# An antibody Fv against a Flavobacteriaceae response regulator

The binder covers a helix near the target's N-terminus, the loops at either end of it, and a neighbouring loop that leads into the C-terminal helix. This surface mixes methionines, isoleucines and aromatic rings with charged side chains. The target is a Flavobacteriaceae response regulator with CheY-like receiver, AAA-type ATPase and DNA-binding domains, and the sequence used here appears to be the receiver domain.

Target sequence: MKRILIVDDDRIIGEMLKYMFNFRGFEVWVTANAGEAYHTILQQKIELIILDKFLAGLDGIALCTTLTTNKNTAHVPVIMMSAHPEIKMECLRAGASAFISKPFEMNTLFENIEKVLGK

Starting antibody Fv: VH: QVQLQESGPGLVKPSETLSVTCTVSGGSISSNHSIWGWIRQPPGKGLEWIGSIFIDVFTFYNPSLKSRVTISVDTSKNQFSLKLSSVTAADTAVYYCARVRFWRRRSSDSESYDLTQHWGQGTLVTVSS VL: DIQMTQSPSTLSASVGDSVTITCRASQSILKALAWYQQKPGKAPKLLIYKASTLQSGVPSRFSGSGSGTEFTLTISSLQPDDFATYYCQQLFYFPPTFGQGTKLEIK

Computed backbone of the complex, before any changes:
């Protein structure tokens, strides 16, 4: 069972995604707090991070860079999500393994997750 | 109070694209925590969920229809629309739009389900030569 | 997808009777079940949600029960207005799937 962390400052979006992922057999944590993300990744042994670009109090690209360059978390792939498709290359340069534009089709998100985890 | 009304073509030829539009009144389709959906019912048969949209976040389609379905939004007209491509006679149905809000019970102190079900009256679309 | 099975497919009854319709889920959906009434040419109308909670404006002769995989809709003291088709719907998993329907006919 794969362990996923969703970092999204909109509680309703995070809970809806968690519900959808649980149906597919993922074990999911949701946080709106970027400071909690690092601790959660280590404590819960998170295997994939889904990160929204716009976070309360922190730029998601900055968090992605931090996580992908930290020796304790760099092994965990990050999928970035944003309503702004023009930032894709900036997300990938920050070390993201994939970029998903909002709005997305839910089954397409699952396919991207499987691809990223299969690498 | 939110009201929904479908408008559709009535008749569509096989292999063409079926298009139905839902006009919402009495509230904004962009309001928080609303999921908008399409359900169909072939004559004399049961209900089939087609797909739903959480505006600006995701769409979620019935896997049996996924390759042929698109749901889109026009917030300036307070409308959302269904397109179903490559239709056959099996796609003949009454098409309903609906406001669907989904809550999930999680524990003994769980969040309650708030199921606000507003349905349009439905519009029949017939697929025929 | 979660399969929802209703029984019976058709039910004949008289005004004043009490009837029970059942709905079975292929997996546990806890209490995330709704019941709808549909009359010919009309959209479905929500009757019950969370398995047993009546929607505002629905007569108390309608009641729902169940949890997990087994659910019932009971209509006591049938009125002429109650002869319709009834559907259950699960709301725990996506996609939210419907039962095949039960037609309640006047005897």
């Amino acid at each position: 069972m794969k362990r996923i962390l969703i970092v999204d400052d909109d509680r309703i979006i995070g809970e809806m995604l968690k519900y959808m992922f649980n149906f597919r057999g993922f074990e999911v944590w949701v946080t709106a707090n970027a400071g909690e993300a690092y601790h959660t990744i280590l404590q819960q042994k998170i295997e994939l991070i889904i990160l929204d670009k716009f976070l309360a109090g922190l730029d998601g690209i900055a968090l992605c860079t931090t996580l992908t360059t930290n020796k304790n978390t760099a092994h965990v792939p990050v999928i970035m999500m944003s309503a702004h498709p023009e930032i894709k290359m900036e997300c990938l340069r920050a070390g993201a393994s994939a970029f998903i534009s909002k709005p997305f089709e839910m089954n397409t998100l699952f396919e991207n997750i499987e691809k990223v985890l299969g690498k | 109070q939110v009201q929904l009304q479908e408008s559709g073509p009535g008749l569509v030829k096989p292999s063409e694209t079926l298009s139905v539009t839902c006009t919402v009144s009495g509230g904004s389709i962009s309001s928080n925590h609303s999921i908008w959906g399409w359900i169909r019912q072939p004559p004399g048969k049961g209900l089939e969920w087609i797909g739903s949209i959480f505006i600006d976040v995701f769409t979620f389609y019935n896997p049996s229809l996924k390759s042929r379905v698109t749901i889109s939004v026009d917030t300036s007209k307070n409308q959302f629309s269904l397109k179903l491509s490559s239709v056959t006679a099996a796609d003949t149905a009454v098409y309903y739009c609906a406001r669907v809000r989904f809550w999930r019970r999680r524990s003994s102190d769980s969040e309650s389900y708030d199921l606000t079900q507003h349905w349009g009256q439905g519009t029949l679309v017939t697929v025929s030569s | 997808d979660i399969q929802m099975t209703q029984s019976p497919s058709t039910l004949s009854a008289s005004v004043g009777d009490s009837v029970t319709i059942t709905c079975r889920a292929s997996q546990s959906i806890l209490k995330a079940l709704a019941w709808y009434q549909q009359k010919p040419g009309k959209a479905p109308k929500l009757l019950i949600y969370k398995a047993s909670t009546l929607q505002s404006g629905v007569p108390s002769r309608f009641s729902g029960s169940g949890s997990g995989t087994e659910f019932t809709l009971t209509i006591s003291s049938l009125q002429p207005d109650d002869f319709a088709t009834y559907y259950c719907q699960q709301l725990f998993y996506f996609p939210p799937t419907f039962g095949q329907g039960t037609k309640l006919e006047i005897k």

All structures and outcomes come from computation, not experiment. Heavy-chain residues carry the prefix H:, light-chain residues L:, and target residues no prefix. Numbering is sequential along each chain and follows no antibody scheme. Each step is compared with the reference, the best design so far, which is initially the starting Fv.

## Step 1: L:p.Phe94Pro

Problem: The budget covers only variants predicted to bind better. Does L:p.Phe94Pro qualify?

Solution: It qualifies; predicted binding goes up. In CDR-L3, L:Phe94 packs against Met20, whereas proline only grazes Phe23. The contacts do not explain the gain, though proline may stiffen the loop in a useful shape. This design becomes the reference.

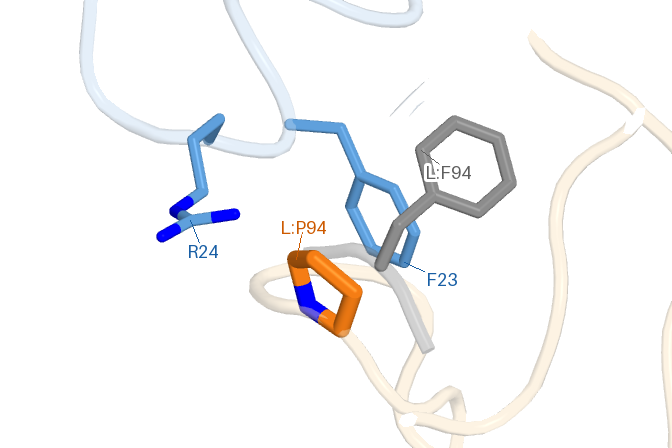
L:p.Phe94Pro near Phe23 and Arg24, with the old binder laid onto the new pose, the old side chain gray, the new one orange and target residues blue. The close-ups each come from a single predicted structure, whose polar contacts are dashed; the text follows the consensus of the predictions, so the two can differ.

## Step 2: H:p.Val57Met/H:p.Asp114Leu

Problem: Is H:p.Val57Met/H:p.Asp114Leu expected to increase affinity?

Solution: Yes, an increase is expected. In CDR-H2, methionine keeps valine's packing on Ile13 and backbone hydrogen bond with Phe104, and also reaches Lys102. In CDR-H3, H:Asp114 has no lasting contact, while leucine lies against Tyr19. H:His33 also gains packing on Asp10, Ile13 and Met16. Either added hydrophobic surface could be responsible, and both substitutions enter the reference.

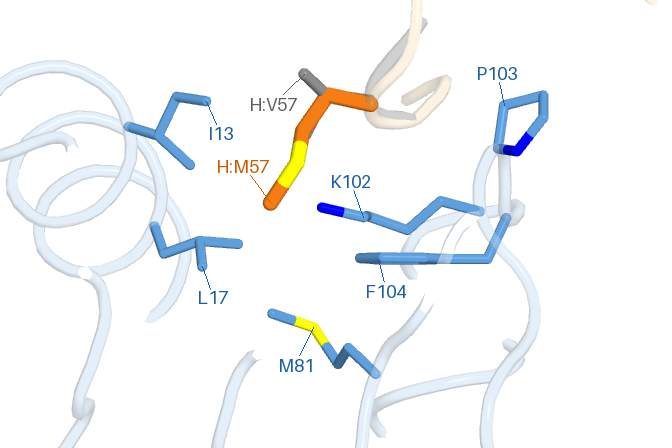
H:p.Val57Met with Ile13, Leu17, Lys102 and Phe104.

## Step 3: H:p.Ser112Ile

Problem: Does the modelled Fv bind better with H:p.Ser112Ile?

Solution: No, it is predicted to bind far worse. This CDR-H3 serine just brushes Glu15 and Tyr19. Isoleucine packs on Tyr19, but H:His33 loses Met16 and H:Phe58 trades Met20 for Met16. The branched side chain may disturb how the loops sit on the helix.

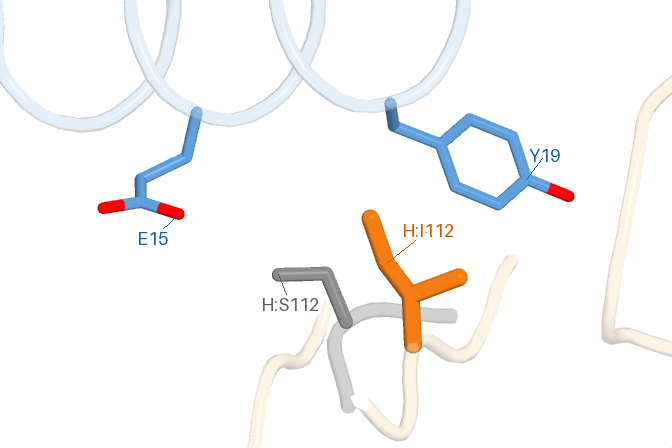
H:p.Ser112Ile beside Glu15 and Tyr19.

## Step 4: H:p.His33Tyr/H:p.Met57Ile

Problem: If only predicted improvements are funded, does H:p.His33Tyr/H:p.Met57Ile qualify?

Solution: It doesn't; predicted binding is about flat. In CDR-H1, tyrosine preserves histidine's hydrogen bond to Asp10 and packing on Asp10, Ile12 and Met16, but misses Ile13. H:Ile57 retains Ile13 and the Phe104 backbone bond while giving up Lys102. The pair seems to do much the same job, and the reference stays.

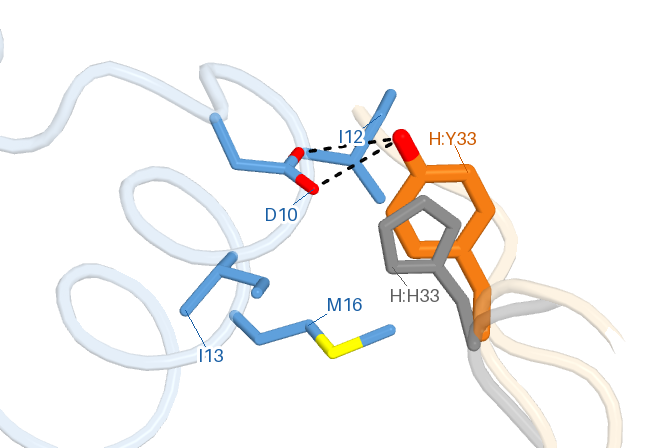
H:p.His33Tyr with Asp10, Ile12, Ile13 and Met16.

## Step 5: L:p.Tyr93Phe

Problem: Should L:p.Tyr93Phe be expected to raise affinity?

Solution: No; a decrease is expected. The CDR-L3 tyrosine rests on Asn22, while phenylalanine leaves it and only skims Tyr19. The rings differ by a hydroxyl, which plausibly suits this polar edge of the site.

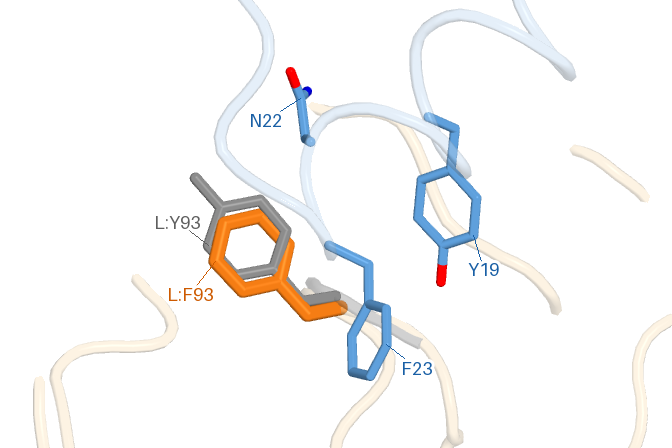
L:p.Tyr93Phe near Tyr19, Asn22 and Phe23.

## Step 6: H:p.Tyr113Pro

Problem: Is the target bound better in the model with H:p.Tyr113Pro?

Solution: No, predicted binding is worse. Proline packs on Tyr19, which the CDR-H3 tyrosine hardly reaches. However, H:Phe102 loses Tyr19 and H:His33 loses Met16. Proline's constrained backbone may reshape the loop, at a cost that a new salt bridge from H:Lys66 to Glu105 does not repay.

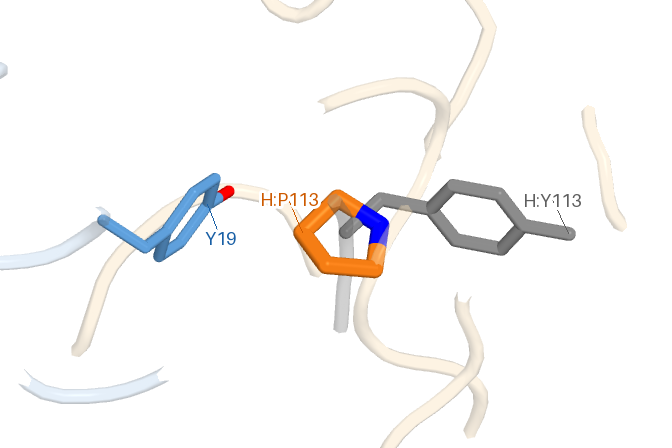
H:p.Tyr113Pro beside Tyr19.

## Step 7: H:p.Phe58Leu/H:p.Leu114Val

Problem: Does H:p.Phe58Leu/H:p.Leu114Val earn a place in a budget reserved for predicted gains?

Solution: It doesn't; predicted binding falls sharply. In the reference, H:Phe58 of CDR-H2 sits among Leu17, Met20, Phe104 and Met106, and H:Leu114 covers Tyr19. With both side chains smaller, no reliable binding pose emerges. Lost hydrophobic packing is a likely cause, but this step cannot divide the blame.

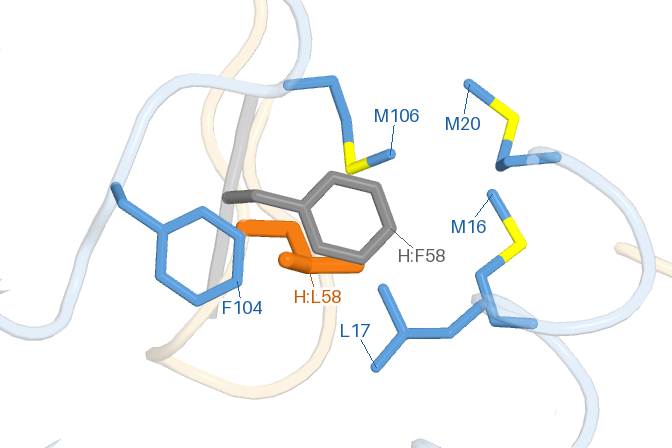
H:p.Phe58Leu with Met16, Leu17, Met20, Phe104 and Met106.

## Step 8: H:p.Phe102Pro

Problem: Is higher affinity expected from H:p.Phe102Pro?

Solution: No; lower affinity is expected. The CDR-H3 phenylalanine spans Glu15, Met16 and Tyr19 on the helix, while proline makes no persistent contact. The backbone hydrogen bond from L:Leu91 to Tyr19 also goes. Covering this stretch appears to take a large ring.

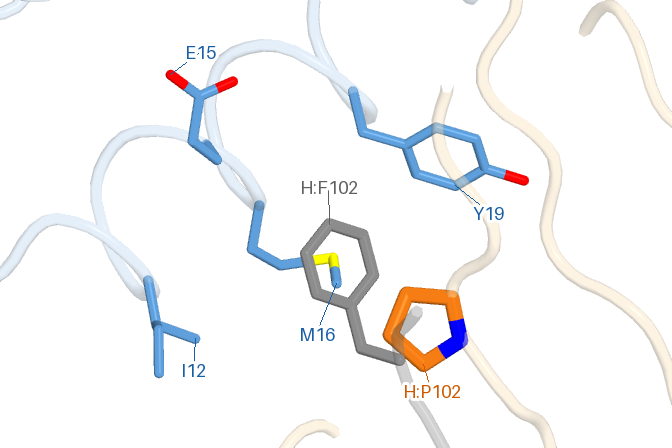
H:p.Phe102Pro facing Ile12, Glu15, Met16 and Tyr19.

## Step 9: H:p.Met57Leu/H:p.Thr59Ile

Problem: Does H:p.Met57Leu/H:p.Thr59Ile give better modelled binding?

Solution: No, modelled binding is worse. H:Leu57 keeps Ile13 and trades Lys102 for packing on Leu17 and Phe104. Also in CDR-H2, H:Thr59 forms backbone hydrogen bonds with Phe104 and Met106, but isoleucine keeps only the bond with Phe104. H:His33 slips off Ile13 and Met16. The backbone pairing may be loosened, though neither substitution is isolated.

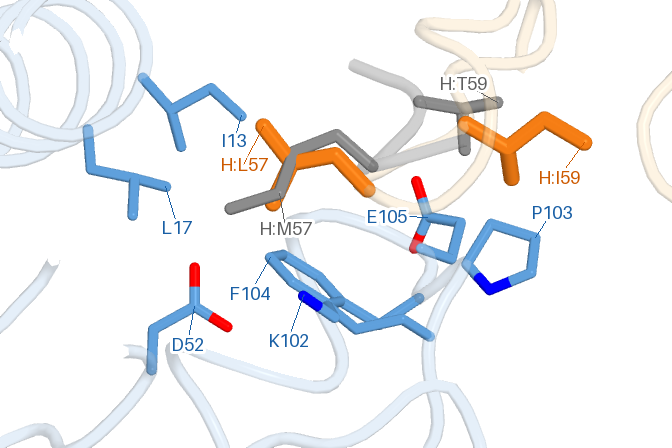
H:p.Met57Leu/H:p.Thr59Ile with Ile13, Leu17, Lys102, Phe104 and Glu105.

## Step 10: H:p.Phe60Val

Problem: With money only for predicted gains, does H:p.Phe60Val qualify?

Solution: It doesn't; predicted binding is essentially level. Valine packs on Met20 and Met106 just as phenylalanine does, so a small hydrophobic side chain seems sufficient at this CDR-H2 position. The reference keeps H:Phe60.

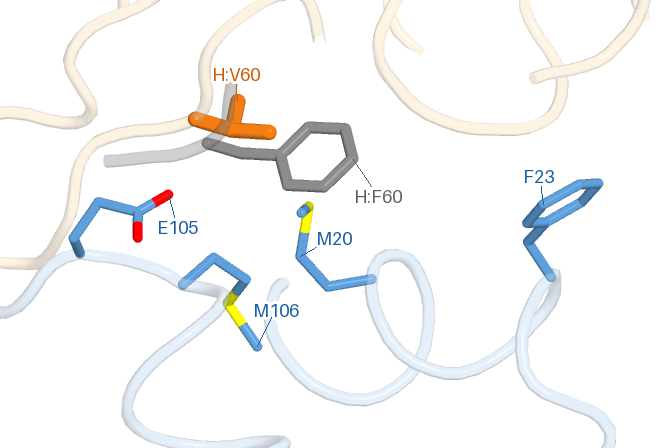
H:p.Phe60Val near Met20, Phe23 and Met106.

## Step 11: H:p.Phe58Leu

Problem: Is H:p.Phe58Leu alone expected to increase affinity?

Solution: No; a large decrease is expected. Leucine keeps Phe104 and Met106 and picks up Met16, but loses Leu17 and Met20. Elsewhere, H:Arg106 approaches Arg11 and H:Asp109 approaches Glu15, both like-charge pairings. The aromatic ring probably fills this hydrophobic groove as leucine cannot, which could account for much of the loss in step 7.

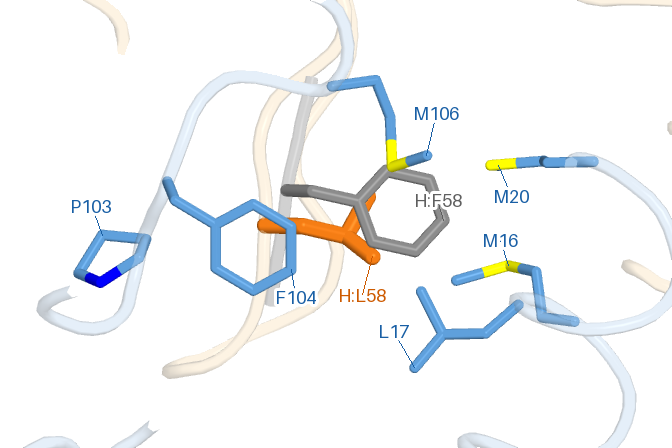
H:p.Phe58Leu among Met16, Leu17, Met20, Phe104 and Met106.

## Step 12: H:p.Phe54Asp

Problem: Does the computed complex bind better with H:p.Phe54Asp?

Solution: No, it is predicted to bind much worse. H:Phe54 in CDR-H2 lies against Met16 and Met20, and with aspartate the Fv finds no dependable pose. The substitution removes a ring and presents a charge to methionines that cannot compensate it, and both effects probably hurt.

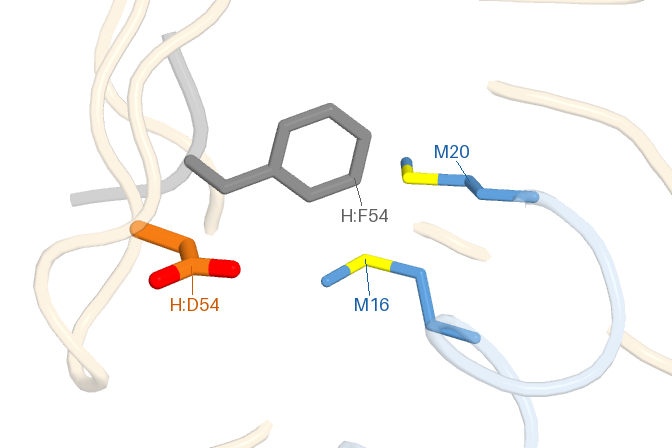
H:p.Phe54Asp with Met16 and Met20.

## Step 13: H:p.Phe60Val/H:p.Arg104Ala

Problem: Only variants with better predicted binding can be made. Does H:p.Phe60Val/H:p.Arg104Ala qualify?

Solution: It qualifies; predicted binding rises. H:Val60 keeps Met20 but lets go of Met106. In CDR-H3, H:Arg104 only glances off Ile12 and Glu15, whereas alanine packs on Glu15. H:Arg105 gains a backbone hydrogen bond to Arg11, and L:Phe92 gains packing on Phe23. Since H:p.Phe60Val alone is neutral, the alanine probably drives the gain, perhaps by letting the loop settle closer, although it is not tested alone. Both substitutions join the reference.

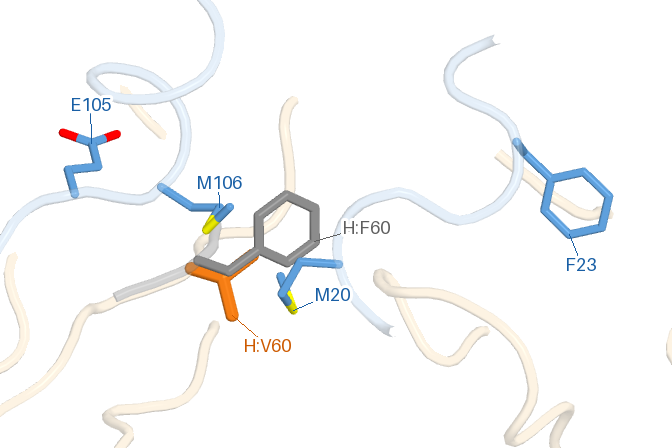
H:p.Phe60Val with Met20, Phe23, Glu105 and Met106.

## Step 14: H:p.Phe102His/L:p.Phe92Met

Problem: Is an affinity increase expected with H:p.Phe102His/L:p.Phe92Met?

Solution: No; a steep drop is expected. The smaller, more polar H:His102 retains Glu15 and Met16 but loses Tyr19. In CDR-L3, L:Phe92 packs on Phe23 and makes a backbone hydrogen bond to Asn22, while methionine only brushes Tyr19 and Phe23. H:Arg105 also loses its salt bridge with Glu15. Either lost aromatic contact could contribute.

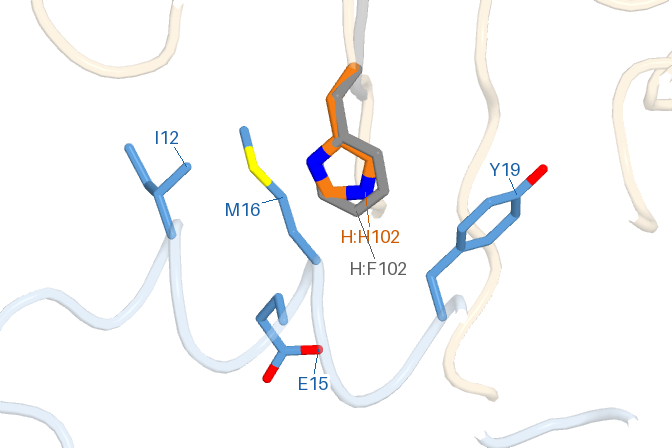
H:p.Phe102His near Ile12, Glu15, Met16 and Tyr19.

## Step 15: H:p.Arg105Leu/H:p.Tyr113Arg

Problem: Does the Fv bind better in the model with H:p.Arg105Leu/H:p.Tyr113Arg?

Solution: No, predicted binding is far worse. In CDR-H3, H:Arg105 forms a salt bridge with Glu15 and a backbone hydrogen bond to Arg11, despite lying near the positive Lys18. Leucine gives these up and scarcely touches Arg11. H:Arg113 packs on Tyr19 more than tyrosine does, while CDR-L3 loses packing on Asn22 and Phe23. The missing salt bridge is a plausible cause, but the two substitutions cannot be separated.

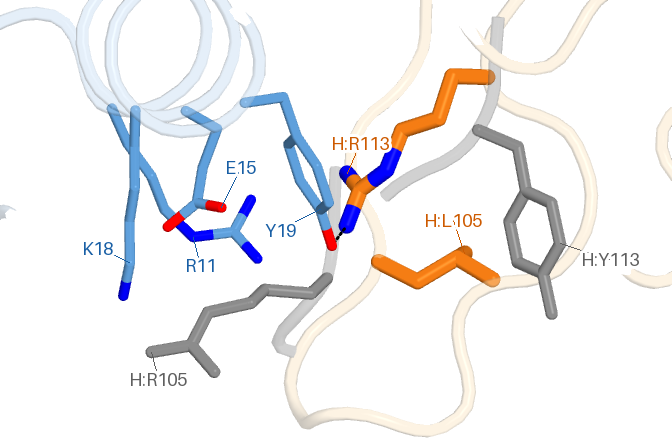
H:p.Arg105Leu/H:p.Tyr113Arg with Arg11, Glu15, Lys18 and Tyr19.

## Step 16: H:p.Thr59His/H:p.Ser112Phe

Problem: Would H:p.Thr59His/H:p.Ser112Phe qualify for a budget limited to predicted improvements?

Solution: It wouldn't; predicted binding goes down a long way. H:His59 keeps threonine's backbone bonds and adds packing on Phe104 and Glu105. H:Phe112 packs on Tyr19, which serine only grazes. Yet H:Ala104 leaves Glu15, H:Arg105 loses its bond to Arg11, and H:His33 loses Met16. The echo of step 3 suggests that bulk at H:112 is costly, though the histidine may share responsibility.

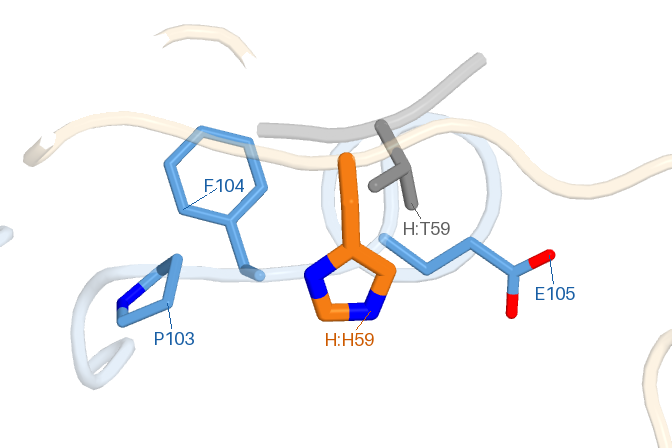
H:p.Thr59His beside Pro103, Phe104 and Glu105.

## Step 17: H:p.Thr59Asp/L:p.Phe92Tyr

Problem: Is H:p.Thr59Asp/L:p.Phe92Tyr expected to increase affinity?

Solution: No; a decrease is expected. H:Asp59 preserves the backbone bonds with Phe104 and Met106 and adds a hydrogen bond to the Glu105 backbone, but it also packs against that acidic residue. L:Tyr92 loses phenylalanine's hold on Asn22 and Phe23 and only just reaches Tyr19. Charge repulsion, the lost light-chain contacts, or both may explain the result.

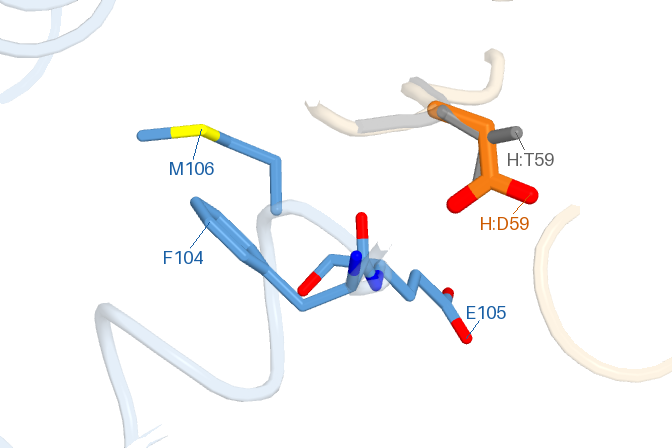
H:p.Thr59Asp beside Phe104, Glu105 and Met106.

## The final design

The best design is the reference from step 13, carrying H:p.Val57Met/H:p.Phe60Val/H:p.Arg104Ala/H:p.Asp114Leu/L:p.Phe94Pro. It is predicted to bind far better than the starting Fv, and its interface is modelled with confidence.

Final sequence: VH: QVQLQESGPGLVKPSETLSVTCTVSGGSISSNHSIWGWIRQPPGKGLEWIGSIFIDMFTVYNPSLKSRVTISVDTSKNQFSLKLSSVTAADTAVYYCARVRFWARRSSDSESYLLTQHWGQGTLVTVSS VL: DIQMTQSPSTLSASVGDSVTITCRASQSILKALAWYQQKPGKAPKLLIYKASTLQSGVPSRFSGSGSGTEFTLTISSLQPDDFATYYCQQLFYPPPTFGQGTKLEIK

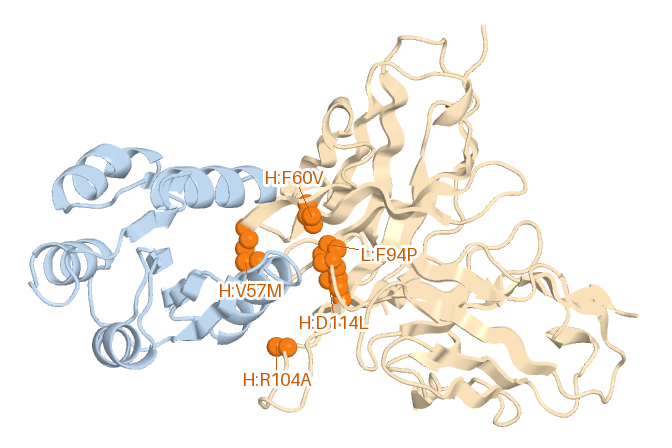
The whole final complex, with the target pale blue, the binder pale orange and side chains that differ from the start as orange spheres.

## What this target wants from a binder

The predictions favor aromatic rings on the hydrophobic centre of the site: H:Phe58 among Leu17, Met20, Phe104 and Met106, H:Phe54 on Met16, and H:Phe102 across Glu15, Met16 and Tyr19. Beside them, CDR-H2 pairs its backbone with Phe104 and Met106. H:57 suits a hydrophobic side chain over Ile13, and valine is enough at H:60. Threonine is the safest choice at H:59, although its alternatives appear only alongside other substitutions.

At the start of the helix, the favored design has H:His33 hydrogen-bonded to Asp10, a small H:Ala104, and H:Arg105 paired with Glu15. At the other end, H:Leu114 and L:Pro94 meet Tyr19, while L:Phe92 and L:Tyr93 cover Asn22 and Phe23.

The predictions argue against shrinking the central rings, placing a charge against the methionines, removing the hydroxyl of L:Tyr93, adding bulk at H:112, or putting proline at H:102 or H:113. A new contact with Tyr19 is not enough by itself: every variant that adds one from H:112 or H:113 loses contacts elsewhere and is predicted to bind worse.